# Reshaping a nanobody against a zinc ribbon protein

The target is a putative zinc ribbon domain-containing protein from an unclassified Bacteroidota, and the sequence used here may be just one domain of it.

Target sequence: MEKQICQSCGITLTEENKGLNADKSQNEEYCHYCFNYGEFTEPKMTLDLQIKKLSEMAISNFNLSEDEALTMAKKTLPKLKRWQH

Starting nanobody (VHH): QVQLVESGGGLVQAGGTLKLSCAASGSSISNLGMAWYRQAPGKQRELVASINTRGSTEYADSVKGRFTISKDNAENTLYLRMNSLKPEDTAVYYCKAMTIEDDLLSEYWGQGTQVTVSS

Structure prediction before any mutation:
């Protein structure tokens, strides 16, 4: 089965972390950290800032070097729907 | 798939001590970033303490000096030792784990264990 991931931050979606649409139904594309009640929680977020945020979280939580974290974030995030142009 | 099961909650008088456990399965906790969160009725879930894969810890200001997070890799279990408990520590306590697998970030939550601190 294909894994669903948040199209803004890349976290794997679960029944518990999906964001909510304006009508309070579950959003199937974004997690609740990024999207709530029909709106992005950080509407001015940019791809560059999301890359920095993800890489910092990865360094903080895991045994990744700075280069490993940036490589992972730069490989993953530009492909997501929110960042496609 | 990582599964997390919390235990050790209960009723305790103010000033008391409890030790919470979070048994993990499906992955070694040495590879997981892990944390304890808590949620009191009507409030947002908040971070209590975290421990990364290198063993570095962080604590919320409200619990610093009273709570200790630790891992036991042999038992594949995360702990939260809570000393000098106060009524405001009353909450459901949740264990959280984070993994990176094939560049995919996943989070996992336990079902929670109730801690009630009476005055």
């Amino acid at each position: 089965m294909e894994k669903q991931i948040c199209q803004s931050c890349g976290i794997t979606l679960t029944e518990e972390n999906k964001g909510l649409n304006a009508d309070k139904s579950q959003n199937e594309e974004y997690c609740h950290y990024c999207f709530n009640y029909g709106e992005f929680t950080e509407p001015k977020m940019t791809l560059d800032l999301q890359i920095k945020k993800l890489s910092e979280m990865a360094i903080s939580n895991f045994n990744l070097s700075e280069d490993e974290a940036l490589t992972m974030a730069k490989k993953t995030l530009p492909k997501l729907k929110r960042w496609q142009h | 798939q990582v599964q997390l099961v919390e235990s050790g909650g209960g009723l305790v008088q103010a000033g008391g001590t409890l030790k919470l456990s979070c048994a993990a399965s499906g992955s070694s906790i040495s590879n997981l970033g892990m944390a304890w969160y808590r949620q009191a009725p009507g409030k947002q879930r908040e971070l209590v303490a975290s421990i990364n894969t290198r063993g570095s810890t962080e604590y919320a200001d409200s619990v610093k000096g009273r709570f200790t997070i630790s891992k036991d890799n042999a038992e594949n279990t995360l702990y939260l030792r809570m000393n000098s408990l106060k009524p405001e520590d009353t909450a459901v306590y949740y264990c959280k784990a984070m993994t990176i697998e094939d560049d995919l970030l996943s989070e996992y939550w336990g079902q929670g264990t109730q801690v009630t601190v009476s005055s």

The site combines a helical region, including target M57, N61, F62, M72 and K75, with loop residues such as I11, T12, N17, Y33 and N63. The nanobody meets it through CDR2 and CDR3. Numbering runs sequentially along each chain and follows no antibody scheme.

All structures and binding outcomes here come from computation, and none is measured. Each round makes substitutions in the nanobody and compares the result with the parent sequence, the best design so far. Only a superior variant replaces the parent.

## 1. What does D103→N + L105→S + S106→L do in CDR3?

Prediction: The variant is far inferior by the score. In the parent, D103 forms a salt bridge with target K75, L105 lies against target M57 and F62, and both L105 and S106 hydrogen-bond to target T12. The variant cannot be placed reliably on the target. Losing leucine's hydrophobic bulk is a plausible cause, but the three substitutions cannot be separated.

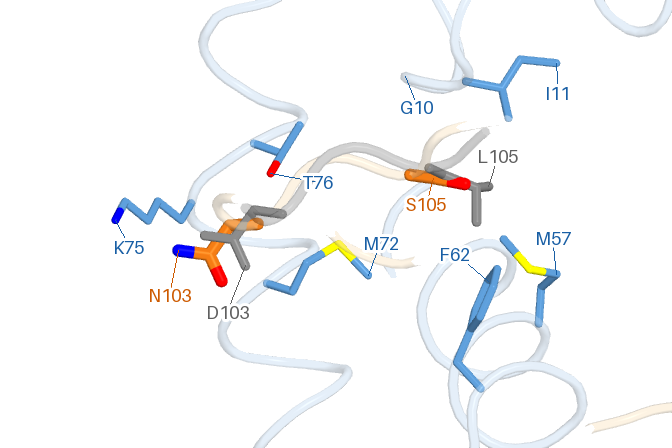
L105→S + D103→N near target M57, F62 and K75, with old side chains gray, new ones orange and target residues blue. The close-ups each come from a single predicted structure, whose polar contacts are dashed; the description keeps to bonds found in a majority of the models.

## 2. How does CDR2 respond to N52→R + T53→R?

Prediction: By the score, this pair is inferior. R52 keeps N52's hydrogen bond to the target S60 backbone and adds contacts with S60 and N63. However, T53 has a backbone-to-backbone hydrogen bond with target N61 and rests on F62, whereas R53 only grazes them. Two long, charged side chains may keep the loop from settling closely.

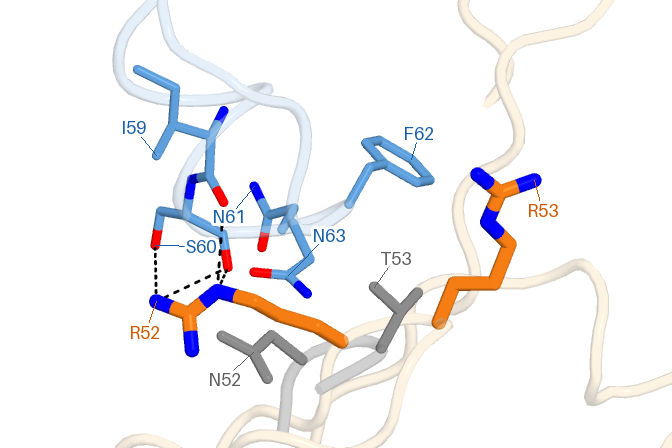
N52→R + T53→R beside target S60, N61, F62 and N63.

## 3. What comes of I100→M + D103→H?

Prediction: The score is essentially unchanged. In CDR3, methionine meets target F62 and M72 just as isoleucine does. H103 gives up the salt bridge but still leans on target M72 and K75, which suggests that the charge pair is replaceable.

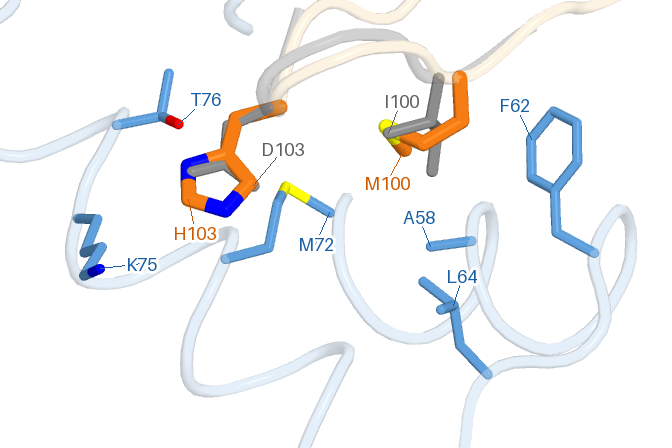
I100→M + D103→H with target F62, M72 and K75.

## 4. What happens with N52→L?

Prediction: Variant and parent are level by the score. Leucine touches target S60 but cannot make asparagine's side-chain hydrogen bond. Meanwhile, the backbone bond to target N61 passes from nanobody T53 to nanobody G33, a rearrangement with no evident net benefit.

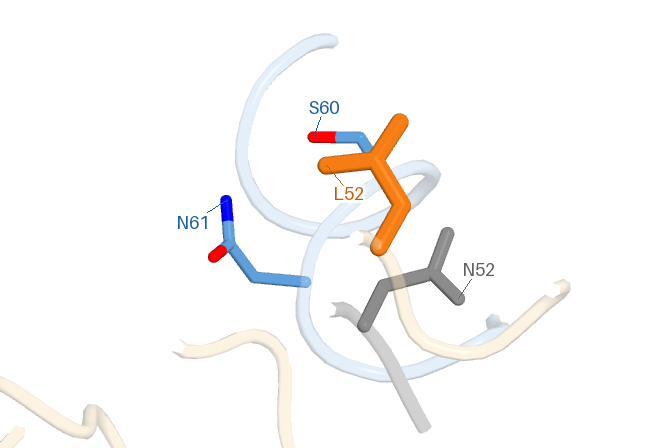
N52→L next to target S60 and N61.

## 5. How does D103→L fare?

Prediction: The score hardly moves. Leucine trades the salt bridge for packing against target M72, K75 and T76. Lysine has a long hydrocarbon stem, so nonpolar contact may make up for the lost charge pair.

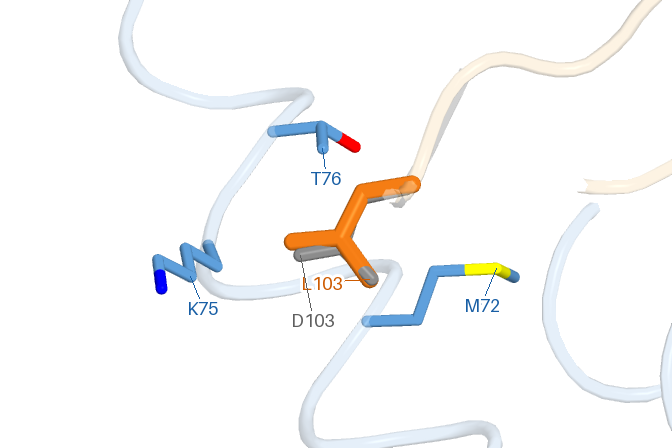
D103→L facing target M72, K75 and T76.

## 6. What difference does I100→L make?

Prediction: This variant is superior by the score, and it becomes the parent sequence. Both side chains contact target F62 and M72, so the contacts alone do not explain the gain. Leucine branches one carbon farther from the backbone than isoleucine and may fit this hydrophobic patch more comfortably.

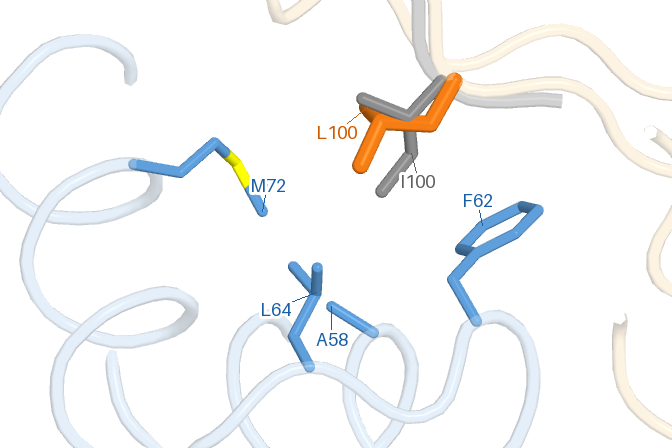
I100→L among target A58, F62, L64 and M72.

## 7. Where does L105→V + E107→Y lead?

Prediction: The result is inferior by the score. The shorter V105 still reaches target I11 and M57, but loses F62 and one of two hydrogen bonds to T12. Y107 keeps glutamate's packing on target I11 and Y33 without its hydrogen bonds to N17 and Y33. Either loss could outweigh the new packing by nanobody M98, L104 and S106.

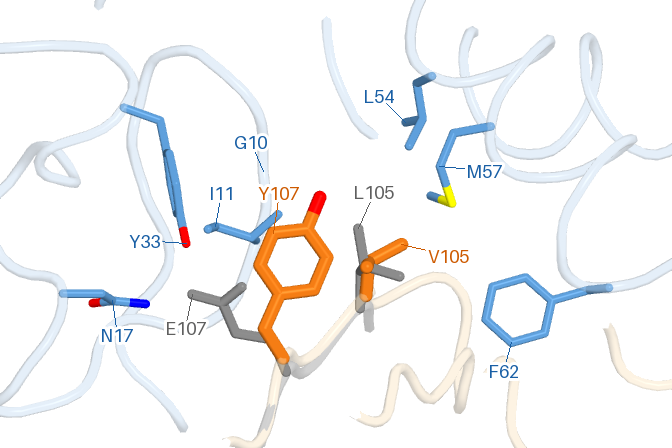
L105→V + E107→Y with target I11, N17, Y33, M57 and F62.

## 8. What is the effect of T99→N?

Prediction: The score shows no real change. Threonine and asparagine both just brush target F62, so this CDR3 position probably contributes little directly.

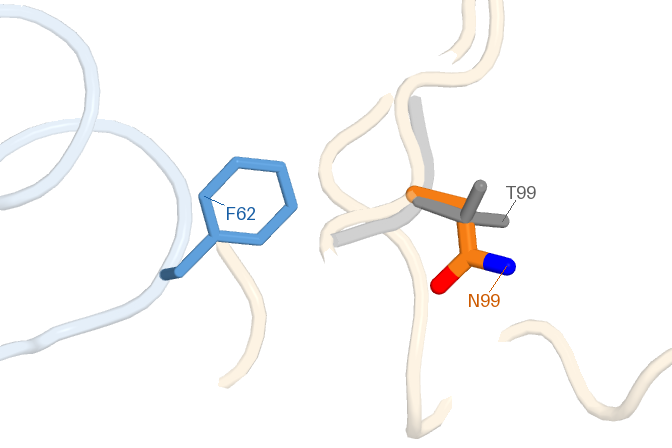
T99→N near target F62.

## 9. How does G33→A + T53→V play out?

Prediction: The pair is superior by the score and joins the parent sequence. In CDR1, alanine's methyl group turns glycine's glancing contact with target N61 and F62 into packing. In CDR2, valine replaces threonine's hydroxyl with a methyl while keeping the N61 backbone bond and the F62 contact. Nanobody L100 also gains target L64, while M98 loses F62. A snugger nonpolar rim around F62 could explain the gain, though neither substitution is tested alone.

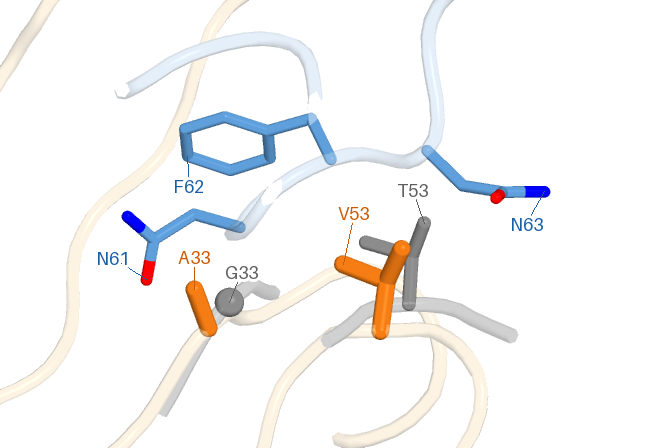
T53→V + G33→A around target N61, F62 and N63.

## 10. What follows from R54→Y + D103→G?

Prediction: The score marks this variant as inferior. Tyrosine in CDR2 rests against target N63, as arginine does. Glycine loses the K75 salt bridge and scarcely reaches target M72 or T76. Unlike leucine or histidine at 103, it offers no packing in exchange and may loosen the loop, although Y54 could share responsibility.

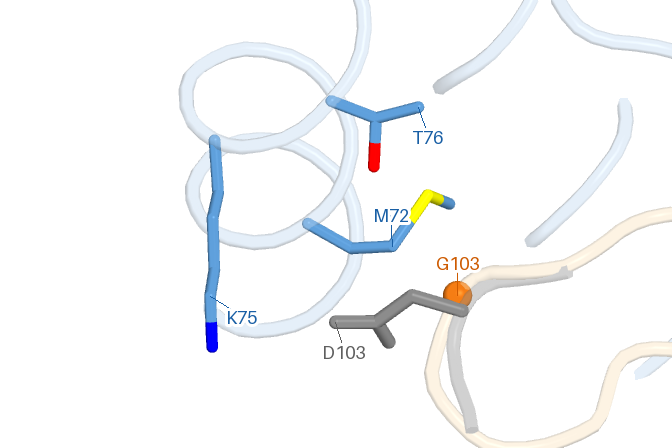
D103→G near target M72, K75 and T76.

## 11. What does L105→Y + S106→D + E107→T bring?

Prediction: This design is far inferior by the score. The parent's three residues pack on target I11, M57 and F62 and hydrogen-bond to T12, N17 and Y33. No dependable binding arrangement emerges for the variant, so individual effects are unknown. As in round 1, a change across this stretch of CDR3 appears to unsettle the whole interface.

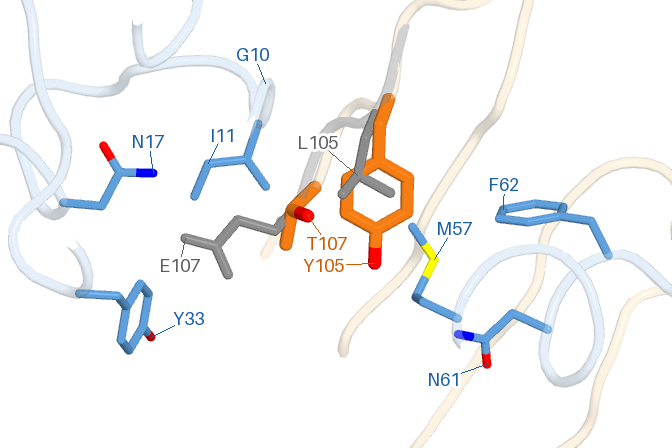
L105→Y + E107→T with target I11, N17, Y33, M57 and F62.

## 12. How does the design take L100→V?

Prediction: Valine is far inferior by the score. It touches target F62 and M72, where the parent's leucine touches F62 and L64, and nanobody L104 and S106 gain some packing. These shifts hardly explain so large a drop. Valine is shorter and branches next to the backbone, so it may fill the patch poorly.

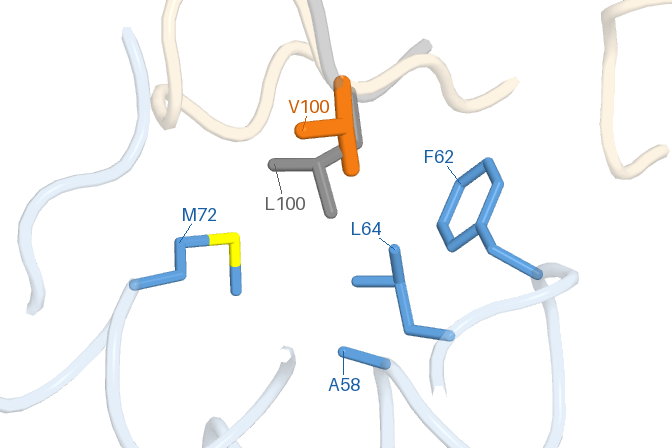
L100→V among target A58, F62, L64 and M72.

## 13. What about L100→F + D103→R?

Prediction: By the score, the combination is far inferior. F100 keeps target F62 but exchanges L64 for M72. R103 still touches M72, yet puts a positive charge beside target K75 in place of the salt bridge. Charge repulsion, an awkwardly fitting ring or both could be responsible.

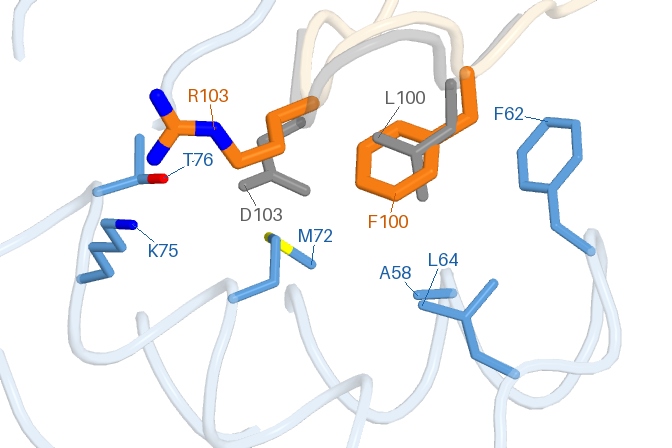
L100→F + D103→R with target F62, L64, M72 and K75.

## 14. What changes with L105→F?

Prediction: The score stays about where it is. Phenylalanine retains leucine's hydrogen bonds to target T12 and its packing on I11, M57 and F62, and extends to L54, A58 and M72. The ring evidently has room. Elsewhere, nanobody M98 and L100 gain packing while L104 and E107 lose some, and the broader contact brings no clear advantage.

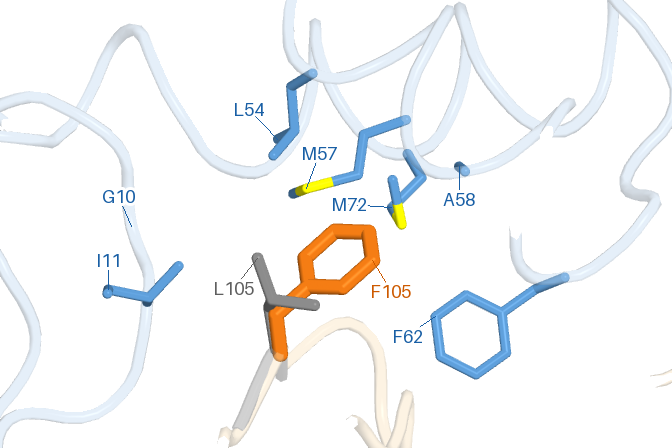
L105→F surrounded by target I11, L54, M57, A58, F62 and M72.

## 15. How does V53→T + L100→W + E107→F turn out?

Prediction: The trio is far inferior by the score. T53 adds a hydrogen bond to the target N61 backbone, while the bulky W100 contacts F62 and M72 instead of F62 and L64. F107 adds packing on target M57 but forfeits the hydrogen bonds to N17 and Y33, and nanobody L105 loses one bond to T12. The pattern echoes rounds 7 and 13, without isolating a cause.

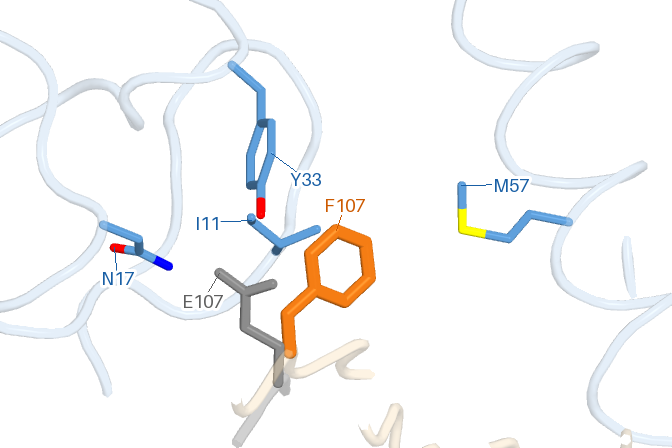
E107→F beside target I11, N17, Y33 and M57.

## 16. Does I29→V alter the picture?

Prediction: The two sequences are comparable by the score. Neither side chain at this CDR1 position makes lasting contact with the target, which fits the lack of effect.

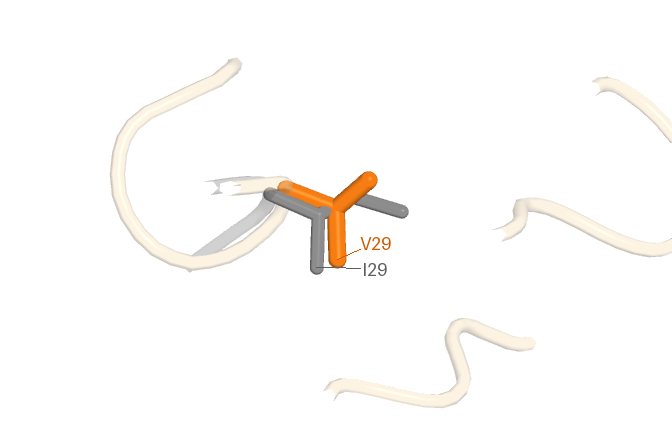
I29→V, with no target residue close enough to be drawn.

## 17. What results from M98→L?

Prediction: The score is much the same. This CDR3 position shifts its packing from target N61 to F62, apparently an even trade between hydrophobic side chains of similar size.

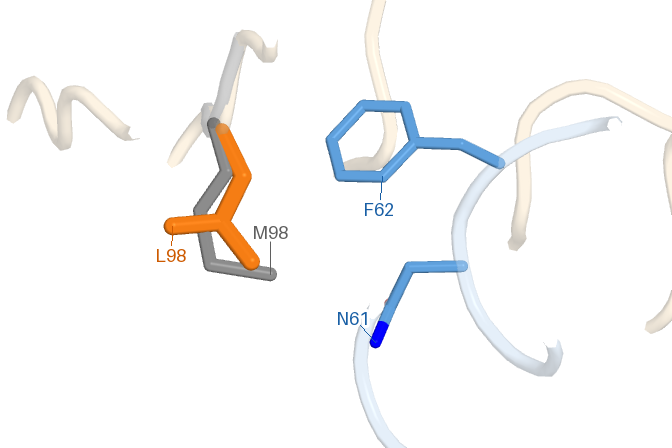
M98→L next to target N61 and F62.

## 18. What does R54→S + M98→L + L105→F produce?

Prediction: This combination is superior by the score and becomes the parent sequence. S54 hydrogen-bonds to target N63, where arginine only packs, and nanobody N52 gains a bond to N63 too. L98 now spans target M57, N61 and F62. F105 keeps the T12 bonds and, though it leaves I11, covers target L54, M57, A58, F62 and M72. Since L98 and F105 are each neutral alone, the gain may come from serine, from the two hydrophobic residues fitting together, or from all three.

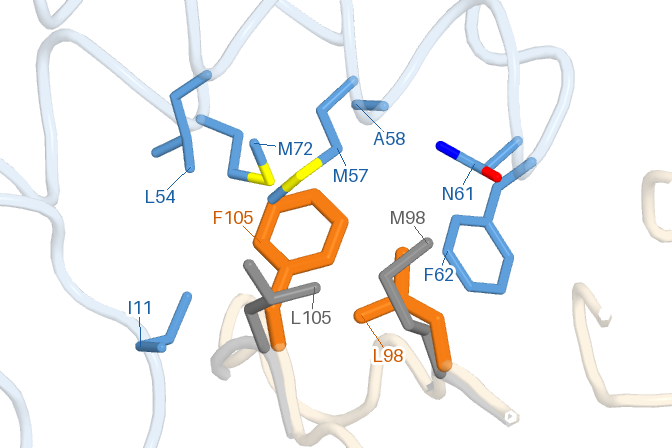
L105→F + M98→L with target L54, M57, A58, N61, F62 and M72.

## What this target wants from a binder

The round 18 design is the best overall. It is far superior to the start by the score, and its interface is modelled with confidence. It carries G33→A + T53→V + R54→S + M98→L + I100→L + L105→F.

Final nanobody: QVQLVESGGGLVQAGGTLKLSCAASGSSISNLAMAWYRQAPGKQRELVASINVSGSTEYADSVKGRFTISKDNAENTLYLRMNSLKPEDTAVYYCKALTLEDDLFSEYWGQGTQVTVSS

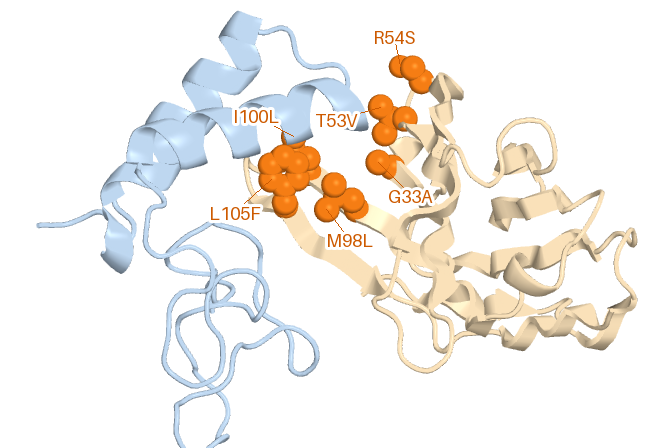
The whole final complex, with the target pale blue, the nanobody pale orange and side chains that differ from the start as orange spheres.

The predictions favor a well-fitted hydrophobic cluster around target F62, extending to M57, L64 and M72. On the nanobody, that means small nonpolar residues at 33 and 53, leucine or methionine at 98, and leucine or phenylalanine at 105. Position 100 has the clearest preference: leucine is superior to isoleucine and far superior to valine, while aromatic rings there appear only in far inferior combinations.

Around that cluster, the predictions favor hydrogen bonds: nanobody N52 and S54 to target N63, the backbone at 53 to N61, positions 105 and 106 to T12, and E107 to target N17 and Y33. Position 103 accepts either an acid that pairs with target K75 or a neutral side chain that packs against it.

Judging mostly from combined substitutions, the features to avoid are paired arginines at 52 and 53, glycine or arginine at 103, small or polar residues at 105, and aromatic replacements for E107. For predicted binding, how well a side chain fits appears to matter more than how much of the target it touches.